# Reading an antibody interface with a tautomerase-domain protein

The target is a 4-oxalocrotonate tautomerase domain-containing protein from Maritalea, and the sequence used here may be just one of its domains. The site spans helical surfaces and the loops beside them, mixing small nonpolar side chains with charged ones. The binder is an antibody Fv.

Target sequence: MPLLHVKALPQSTQVNVPEVLRKTCIAIADAYGCPVEYVSATWQEIAPDHYVVGGQGGAVRQPTHTHPPVAELLCLKGKDEATIEATLQAAGQSLGEGLGLGGNVFVTYHQVGKGRIYDDGAVYK

Starting design: VH: EVQLVESGGGLVQPKGSLKLSCAASGFTFSDYTMNWVRQAPGKGLEWVARILDKDFKYVTYYADSVKDRFTISRDDSQSMLYLQMNNLKTEDTAMYYCVRERFDYWGQGTSVTVSS VL: DIQMTQSPASLSASVGETVTITCRASGNVLVLLAWFQQKQGKSPQLLVYNTNRLKDGVPSRFSGSGSGTQYSLKINSLQPEDFGSYYCQHPTATTPTFGGGTKLEIK

In silico complex, binder last:
């Protein structure tokens, strides 16, 4: 059950963040190999000046080539390396295209084992 | 060593039924989505059906050409994949392959011929 | 659903030549594209996944490339064992689709 957490500076007013997240969930589902209803994404806006790169001061709004949105992809089920690579590629490309940032996106993959998740009233085994 | 071994193919008349089986070994079968792919004589590959694992509630998907006639199922305790084929048509004549999740491992195939 | 258009449908070449097979998707597949080889009388085998990643054991004379809707498989310095049929595929979560295939024949 992939869960994408995105942290980013304020985006251009032309960016429809909910639509970018929806399309990114579809891309993740296709690459990961699960129904799209098992994929979720959340967005957390970074306050102006609260994202520093390379010892420089913070940025106020999303630059095109620096301060990439930072996304964490949390997955329950272990997958092979080919699937992990495809899922990261899909998430990064979909975010980059939808945000108008090209390859200026940073995504990490994190696995959570069975017995470590409470979902729908029970600990998932 | 991942192994997928299909069985249950044969000659059947139109409107008949047939059930294919696939025995899986060499991996944790219950962790993988499974597929059936077919190839008509002299033709290309056609994906037929897939069934997801328990974590995704065994959701199934079918090609339009077989929807409502074919049923994919699995028995994780025996590491078996099945394809129940009903109301068979001559265009269902093909080699049927059992295929693992990302199409990385294929069985040898079992031949199905639908002819009067 | 994404449709995969593969070309050419057949190709004749000599041992030692370099050939390229193409696959065009009806929509952006975000580099989620695989290539399969099927030798006569055998099951298909995965060659390339995620556009340009070789499956273990596949010779380095095979290479994949592409982005968006346009993808290619290149075979450098053809060997006798390379003749057969080649298929591209977009492995979606719901309805995976194959290209129509390319038969690579010895000239």
């Amino acid at each position: 059950m992939p869960l994408l957490h995105v942290k980013a500076l304020p985006q251009s007013t032309q960016v429809n963040v909910p639509e970018v997240l929806r399309k990114t969930c579809i891309a993740i589902a296709d690459a990961y190999g699960c129904p799209v209803e098992y994929v979720s994404a959340t967005w957390q806006e970074i306050a102006p000046d609260h994202y520093v790169v390379g010892g420089q001061g913070g940025a106020v709004r999303q630059p095109t080539h620096t301060h990439p949105p930072v996304a964490e992809l949390l997955c329950l089920k272990g997958k092979d390396e080919a699937t992990i690579e495809a899922t990261l590629q899909a998430a990064g490309q979909s975010l980059g295209e939808g945000l108008g940032l090209g390859g200026n996106v940073f995504v990490t993959y994190h696995q959570v084992g069975k017995g470590r998740i409470y979902d729908d009233g029970a600990v998932y085994k | 060593e991942v192994q997928l071994v299909e069985s249950g193919g044969g000659l059947v008349q139109p409107k008949g039924s047939l059930k294919l089986s696939c025995a899986a070994s060499g991996f944790t079968f219950s962790d993988y989505t499974m597929n059936w792919v077919r190839q008509a004589p002299g033709k290309g590959l056609e994906w037929v059906a897939r069934i997801l694992d328990k974590d995704f509630k065994y959701v199934t998907y079918y090609a339009d050409s077989v929807k409502d006639r074919f049923t994919i199922s699995r028995d994780d305790s025996q590491s078996m994949l099945y394809l129940q084929m009903n109301n068979l048509k001559t265009e269902d004549t093909a080699m049927y392959y059992c295929v693992r999740e990302r199409f990385d491992y294929w069985g040898q195939g079992t031949s199905v011929t639908v002819s009067s | 659903d994404i449709q995969m258009t593969q070309s050419p449908a057949s190709l004749s070449a000599s041992v030692g030549e370099t050939v390229t097979i193409t696959c065009r998707a009806s929509g952006n597949v975000l580099v989620l594209l695989a290539w399969f080889q099927q030798k006569q009388g055998k099951s298909p085998q995965l060659l390339v996944y995620n556009t340009n990643r070789l499956k273990d054991g596949v010779p380095s004379r095979f290479s994949g490339s592409g982005s968006g809707t346009q993808y290619s498989l290149k075979i450098n310095s053809l060997q006798p064992e390379d003749f057969g049929s080649y298929y591209c595929q977009h492995p979606t979560a719901t309805t995976p689709t194959f290209g129509g295939g390319t038969k690579l024949e010895i000239k």

The prefixes H: and L: mark the binder's heavy and light chains, and residues without a prefix belong to the target. Numbering runs sequentially along each chain. All structures and outcomes here are model predictions, so experiments might tell a different story.

At the start, H:Leu52, H:Phe56 and L:Ala93 gather around the target stretch from Tyr32 to Pro35. L:Val31, L:Tyr49, L:Asn50 and L:Arg53 lie along the helix from Ala82 to Gln89, while H:Glu101 pairs with Lys79. Each candidate is built on the best design so far, called the template, and is compared with it.

## 1. L:Leu30 and L:Asn50

The first candidate combines L:p.Leu30Ala with L:p.Asn50Ser and is predicted to bind much more weakly. In the template, L:Leu30 of CDR-L1 only grazes Ala27, Gln93 and nearby residues, while L:Asn50 of CDR-L2 hydrogen-bonds to the Ala82 backbone and rests against Ala86.

The candidate has no reliable bound arrangement, so its contacts cannot be read. Serine may be too short to reach that backbone, but either truncation could be responsible. The template stays.

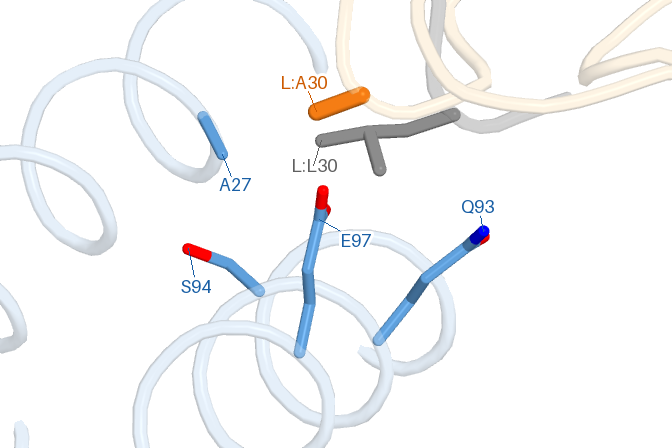
The site of L:p.Leu30Ala near Ala27, Gln93, Ser94 and Glu97, with the old side chain gray, the new one orange and target residues blue. Throughout, dashed lines are the polar contacts of just the one model drawn; the text counts only contacts that most of the models share.

## 2. L:Thr51 and L:Ala93

With L:p.Thr51Val and L:p.Ala93Tyr, the predicted effect is positive. Position L:51 in CDR-L2 makes no lasting target contact with either side chain. In CDR-L3, L:Ala93 touches Gly33 and Cys34; tyrosine extends this to Ala29, Asp30 and Pro35 and hydrogen-bonds to the Val36 backbone. L:Val31 also gains packing against Ala86, and L:Thr92 against Asp30.

Broader coverage of the loop is a plausible explanation, although an indirect effect of L:Val51 cannot be excluded. Both mutations enter the template.

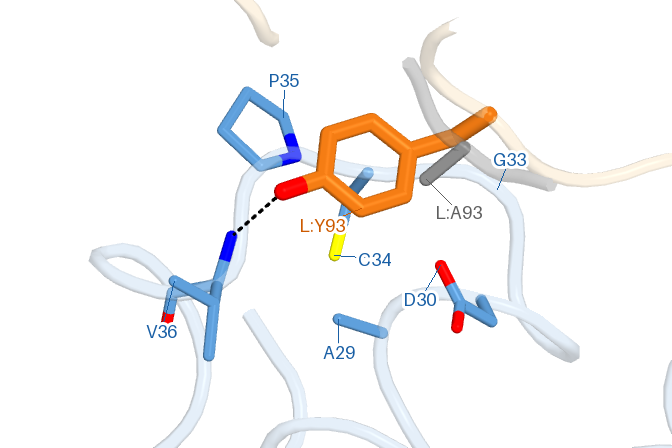
L:p.Ala93Tyr beside Ala29, Asp30 and the stretch from Gly33 to Val36.

## 3. H:Arg102 and L:Tyr93

The pair H:p.Arg102His and L:p.Tyr93Phe is predicted to bind more weakly. H:Arg102 in CDR-H3 hydrogen-bonds to the Ala31 backbone and lies against Thr83. The shorter histidine keeps that packing but bonds to Thr83 instead.

L:Phe93 still covers Gly33 to Pro35, and its backbone bonds to Asp30. Lacking a hydroxyl, however, it loses the Val36 bond, and it no longer packs against Ala29. Either position could account for the decline, and neither mutation is kept.

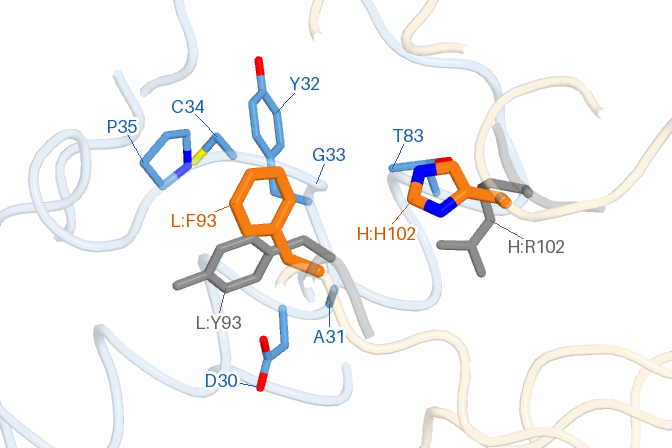
L:p.Tyr93Phe and H:p.Arg102His with Asp30 through Pro35 and Thr83.

## 4. L:Val31 and L:Arg53

Introducing L:p.Val31Ile and L:p.Arg53Trp has a negative predicted effect. Isoleucine in CDR-L1 meets Ala86 and Gln89 just as valine does. Tryptophan in CDR-L2 still lies against Glu85, but a neutral ring cannot replace arginine's salt bridge to it. The lost charge pair is the likelier cause, though the larger L:Ile31 may contribute. The template is unchanged.

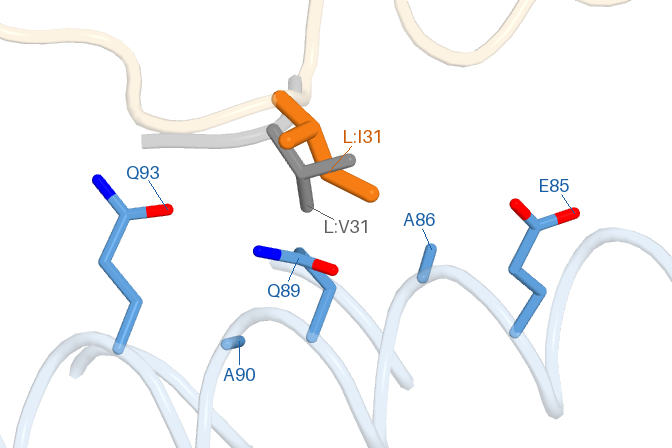
L:p.Val31Ile alongside Glu85, Ala86, Gln89, Ala90 and Gln93.

## 5. H:Asp55 and L:Tyr93

For H:p.Asp55Asn together with L:p.Tyr93Leu, predicted binding is about the same. H:Asp55 in CDR-H2 hydrogen-bonds to Tyr124, whereas asparagine only brushes Tyr38, Leu76 and Tyr124. L:Leu93 gives up tyrosine's wider reach and its Val36 bond, keeping Gly33 and Cys34 and adding a bond from its own backbone to Asp30.

Unless the two mutations offset each other, the aromatic ring appears dispensable. The template remains in place.

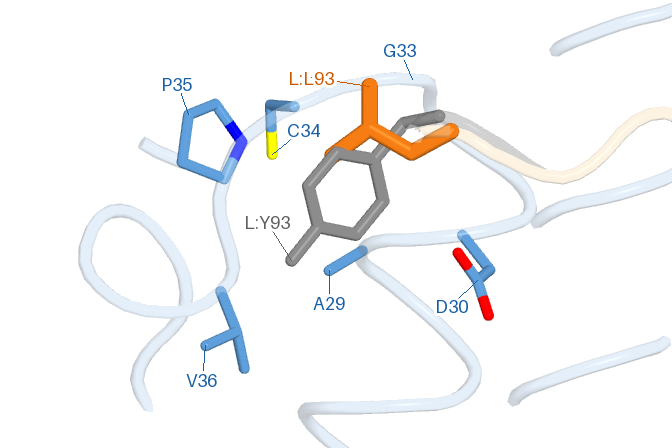
L:p.Tyr93Leu near Ala29, Asp30 and Gly33 through Val36.

## 6. H:Leu52 and L:Tyr93

This candidate carries H:p.Leu52Phe and L:p.Tyr93Phe, and it is predicted to bind more weakly. In CDR-H2, H:Phe52 adds Cys34 to leucine's contact with Pro35. L:Phe93 bonds to Asp30 through its backbone but now packs only against Cys34, and the Val36 bond is gone.

Elsewhere, H:Asp55 gains a salt bridge to Lys114, while L:Asn50 loses its bond to Ala82. Two rings on the same small loop may crowd each other and shift the binder. Both mutations are dropped.

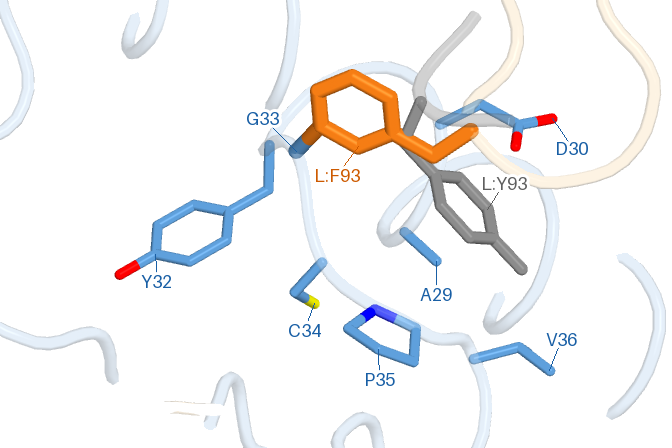
L:p.Tyr93Phe with Ala29, Asp30 and Tyr32 through Val36.

## 7. L:Thr92

The single mutation L:p.Thr92Ala leaves predicted binding essentially unchanged. Threonine in CDR-L3 packs against Asp30, which alanine scarcely reaches, and neighboring L:Tyr93 loses contact with Ala29. These contacts seem to contribute little. The template keeps its threonine.

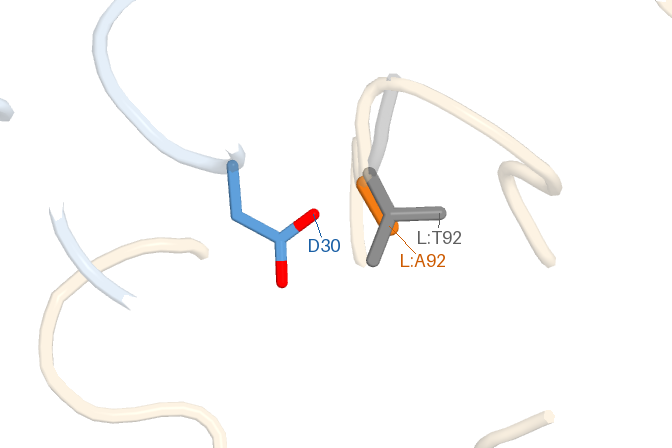
L:p.Thr92Ala next to Asp30.

## 8. L:Tyr93

With L:p.Tyr93Val alone, the design is predicted to bind more tightly. Valine packs against Asp30, Gly33 and Cys34 and bonds to Asp30 through its backbone, giving up Ala29, Pro35 and the Val36 bond. In CDR-L1, L:Asn28 regains a hydrogen bond to Glu97 seen in the starting design.

Here one mutation earns the credit, and it covers less of the target. A compact, beta-branched side chain may steady CDR-L3 or let the light chain sit better. The Asp30 bond alone is an unlikely explanation, because phenylalanine and leucine also make it. L:Val93 joins the template.

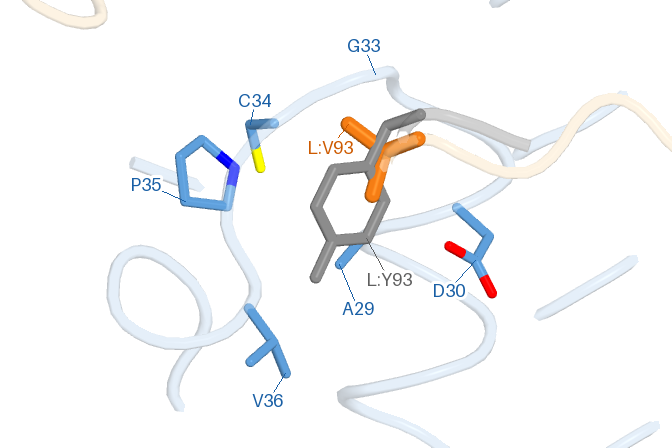
L:p.Tyr93Val beside Ala29, Asp30 and Gly33 through Val36.

## 9. H:Asp53, L:Pro91 and L:Pro96

The predicted effect of H:p.Asp53Glu, L:p.Pro91Ser and L:p.Pro96Val is positive. In CDR-H2, the longer glutamate switches the salt bridge from Lys77 to Lys79, which also pairs with H:Glu101. In CDR-L3, L:Pro91 skims Asp30, but neither L:Ser91 nor either residue at L:96 holds a target contact. L:Val93 stops packing against Asp30 while keeping its backbone bond.

The new charge pairing may help, or removing the prolines may relax the loop. These effects cannot be separated, and all three mutations pass into the template.

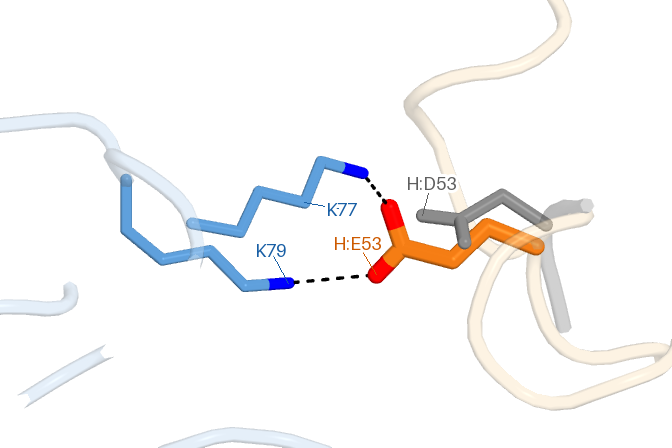
H:p.Asp53Glu with Lys77 and Lys79.

## 10. H:Asp55, H:Lys57 and L:Val93

A candidate with H:p.Asp55Glu, H:p.Lys57Arg and L:p.Val93Phe is predicted to bind far more weakly. In this template, both CDR-H2 residues merely graze Tyr38. H:Arg57 does the same, while H:Glu55 bonds to the Met1 backbone and packs against Leu76. L:Phe93 keeps valine's contacts and adds packing on Ala29, Asp30 and Pro35. H:Asp31 also gains a salt bridge to Lys114.

These added contacts do not explain the loss. Strain from larger side chains is one possibility. The template stands.

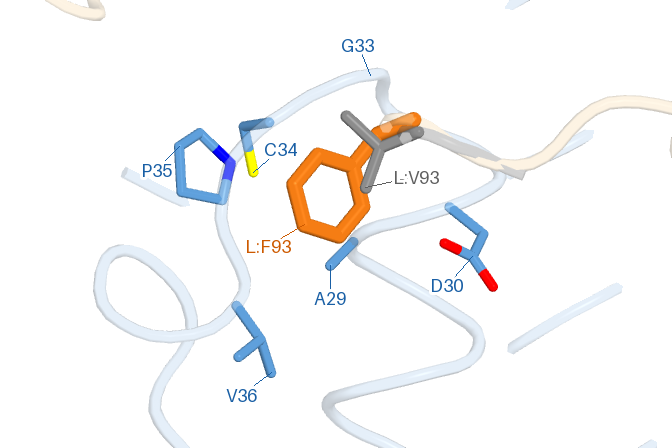
L:p.Val93Phe near Ala29, Asp30 and Gly33 through Val36.

## 11. H:Asp55, L:Val31 and L:Arg53

Together, H:p.Asp55Asn, L:p.Val31Met and L:p.Arg53Lys have a negative predicted effect. H:Asn55 forms a hydrogen bond to Tyr124 that the template's aspartate now lacks, and L:Lys53 preserves both the packing and the salt bridge at Glu85.

L:Met31 keeps Gln89 but loses Ala86, suggesting that a long, flexible chain fits this helix less well than valine. The other mutations may also matter, and none is carried forward.

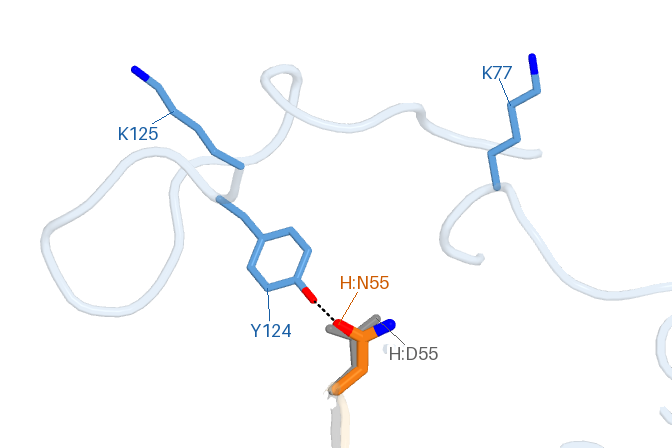
H:p.Asp55Asn with Lys77, Tyr124 and Lys125.

## 12. L:Val31 and L:Asn50

With L:p.Val31Arg and L:p.Asn50Glu, the Fv is predicted to bind much more weakly. Arginine, like methionine, touches Gln89 but loses Ala86. L:Glu50 still packs against Ala86, but it loses the Ala82 backbone bond and brings a negative charge close to Glu85.

A carboxylate cannot donate a hydrogen bond as asparagine's amide can, and charge repulsion probably adds to the cost. The template is retained.

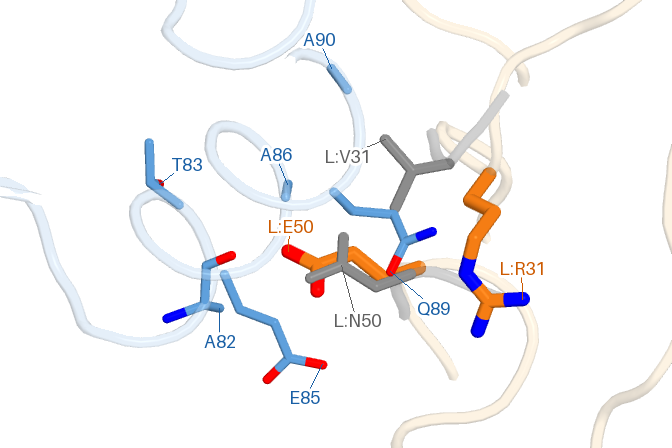
L:p.Asn50Glu and L:p.Val31Arg along Ala82, Thr83, Glu85, Ala86, Gln89 and Ala90.

## 13. H:Thr33, H:Phe56 and L:Asn50

The predicted effect of H:p.Thr33Gln, H:p.Phe56Asp and L:p.Asn50Tyr is strongly negative. In CDR-H1, glutamine turns a faint contact with Gly33 into a hydrogen bond to its backbone. In CDR-H2, H:Phe56 packs against Tyr32, Cys34, Pro35 and Tyr38, whereas aspartate keeps only the last two and puts a charge on a largely nonpolar patch.

L:Tyr50 spreads over Ala82, Thr83 and Ala86 without the backbone bond, and L:Tyr49 loses Ala82. H:Arg102 gains a salt bridge to Asp80, and H:Asp104 no longer sits close to that like charge. The lost aromatic packing and Ala82 bond plausibly outweigh these gains. The template does not change.

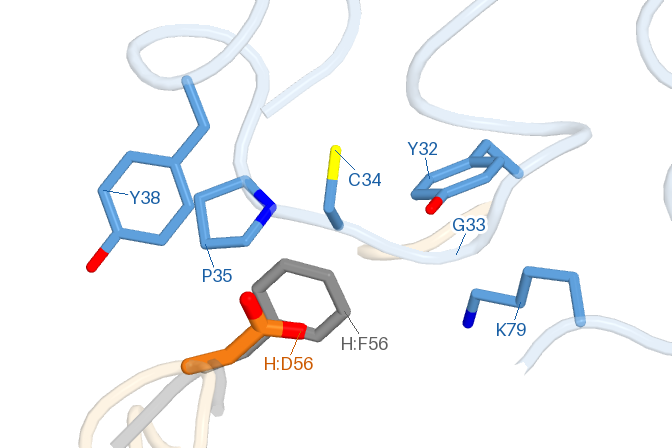
H:p.Phe56Asp with Tyr32 through Pro35, Tyr38 and Lys79.

## 14. H:Lys57, L:Leu30 and L:Val93

Combining H:p.Lys57Trp, L:p.Leu30Phe and L:p.Val93Asn gives a design predicted to bind more weakly. H:Trp57 packs against Tyr38, which lysine hardly reaches, and L:Phe30 adds Ser94 to leucine's contact with Gln93. L:Asn93 keeps valine's contacts and adds a bond to the Cys34 backbone.

The contacts offer no clear reason for the decline, though stripping water from a polar amide can cost more than a new bond returns. The template is kept.

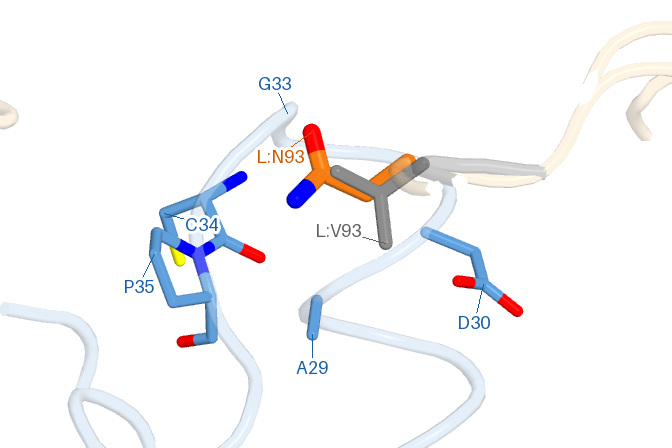
L:p.Val93Asn beside Ala29, Asp30, Gly33, Cys34 and Pro35.

## The resulting design

Candidate 9 is the best overall and is predicted to bind much more tightly than the start, with a confidently modelled interface. Relative to the start, it carries H:p.Asp53Glu, L:p.Thr51Val, L:p.Pro91Ser, L:p.Ala93Val and L:p.Pro96Val.

Final design: VH: EVQLVESGGGLVQPKGSLKLSCAASGFTFSDYTMNWVRQAPGKGLEWVARILEKDFKYVTYYADSVKDRFTISRDDSQSMLYLQMNNLKTEDTAMYYCVRERFDYWGQGTSVTVSS VL: DIQMTQSPASLSASVGETVTITCRASGNVLVLLAWFQQKQGKSPQLLVYNVNRLKDGVPSRFSGSGSGTQYSLKINSLQPEDFGSYYCQHSTVTTVTFGGGTKLEIK

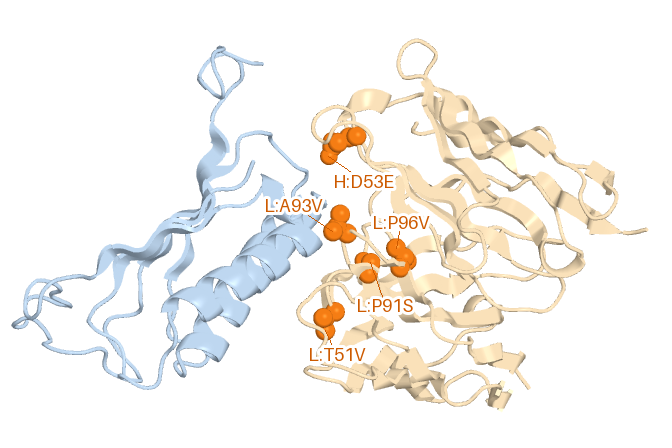
The whole final complex, with the target pale blue, the binder pale orange and side chains that differ from the start shown as orange spheres.

## What the target wants

Around Asp30 to Tyr38, the predictions favor nonpolar side chains of suitable size: aromatic H:Phe56, aliphatic H:Leu52 and L:Leu32, and compact L:Val93 with its backbone bonded to Asp30. The preference for valine over tyrosine at L:93 is the one gain traced to a single mutation.

Along the helix from Ala82 to Gln89, they favor a small hydrophobic residue at L:31, a positive charge at L:53 facing Glu85, and an amide at L:50 bonded to the Ala82 backbone. Every candidate that replaces L:Asn50 fares far worse, though always alongside other mutations. In the best design, Lys79 is met by acidic H:Glu53 and H:Glu101, and H:Arg102 packs against Thr83.

The predictions argue against an acid near Glu85, a charge in place of H:Phe56, long side chains at L:31 and phenylalanine at L:93, although each appears only in combinations. They also discourage adding bulk merely to gain contacts, since several candidates touch more of this target yet are predicted to bind more weakly.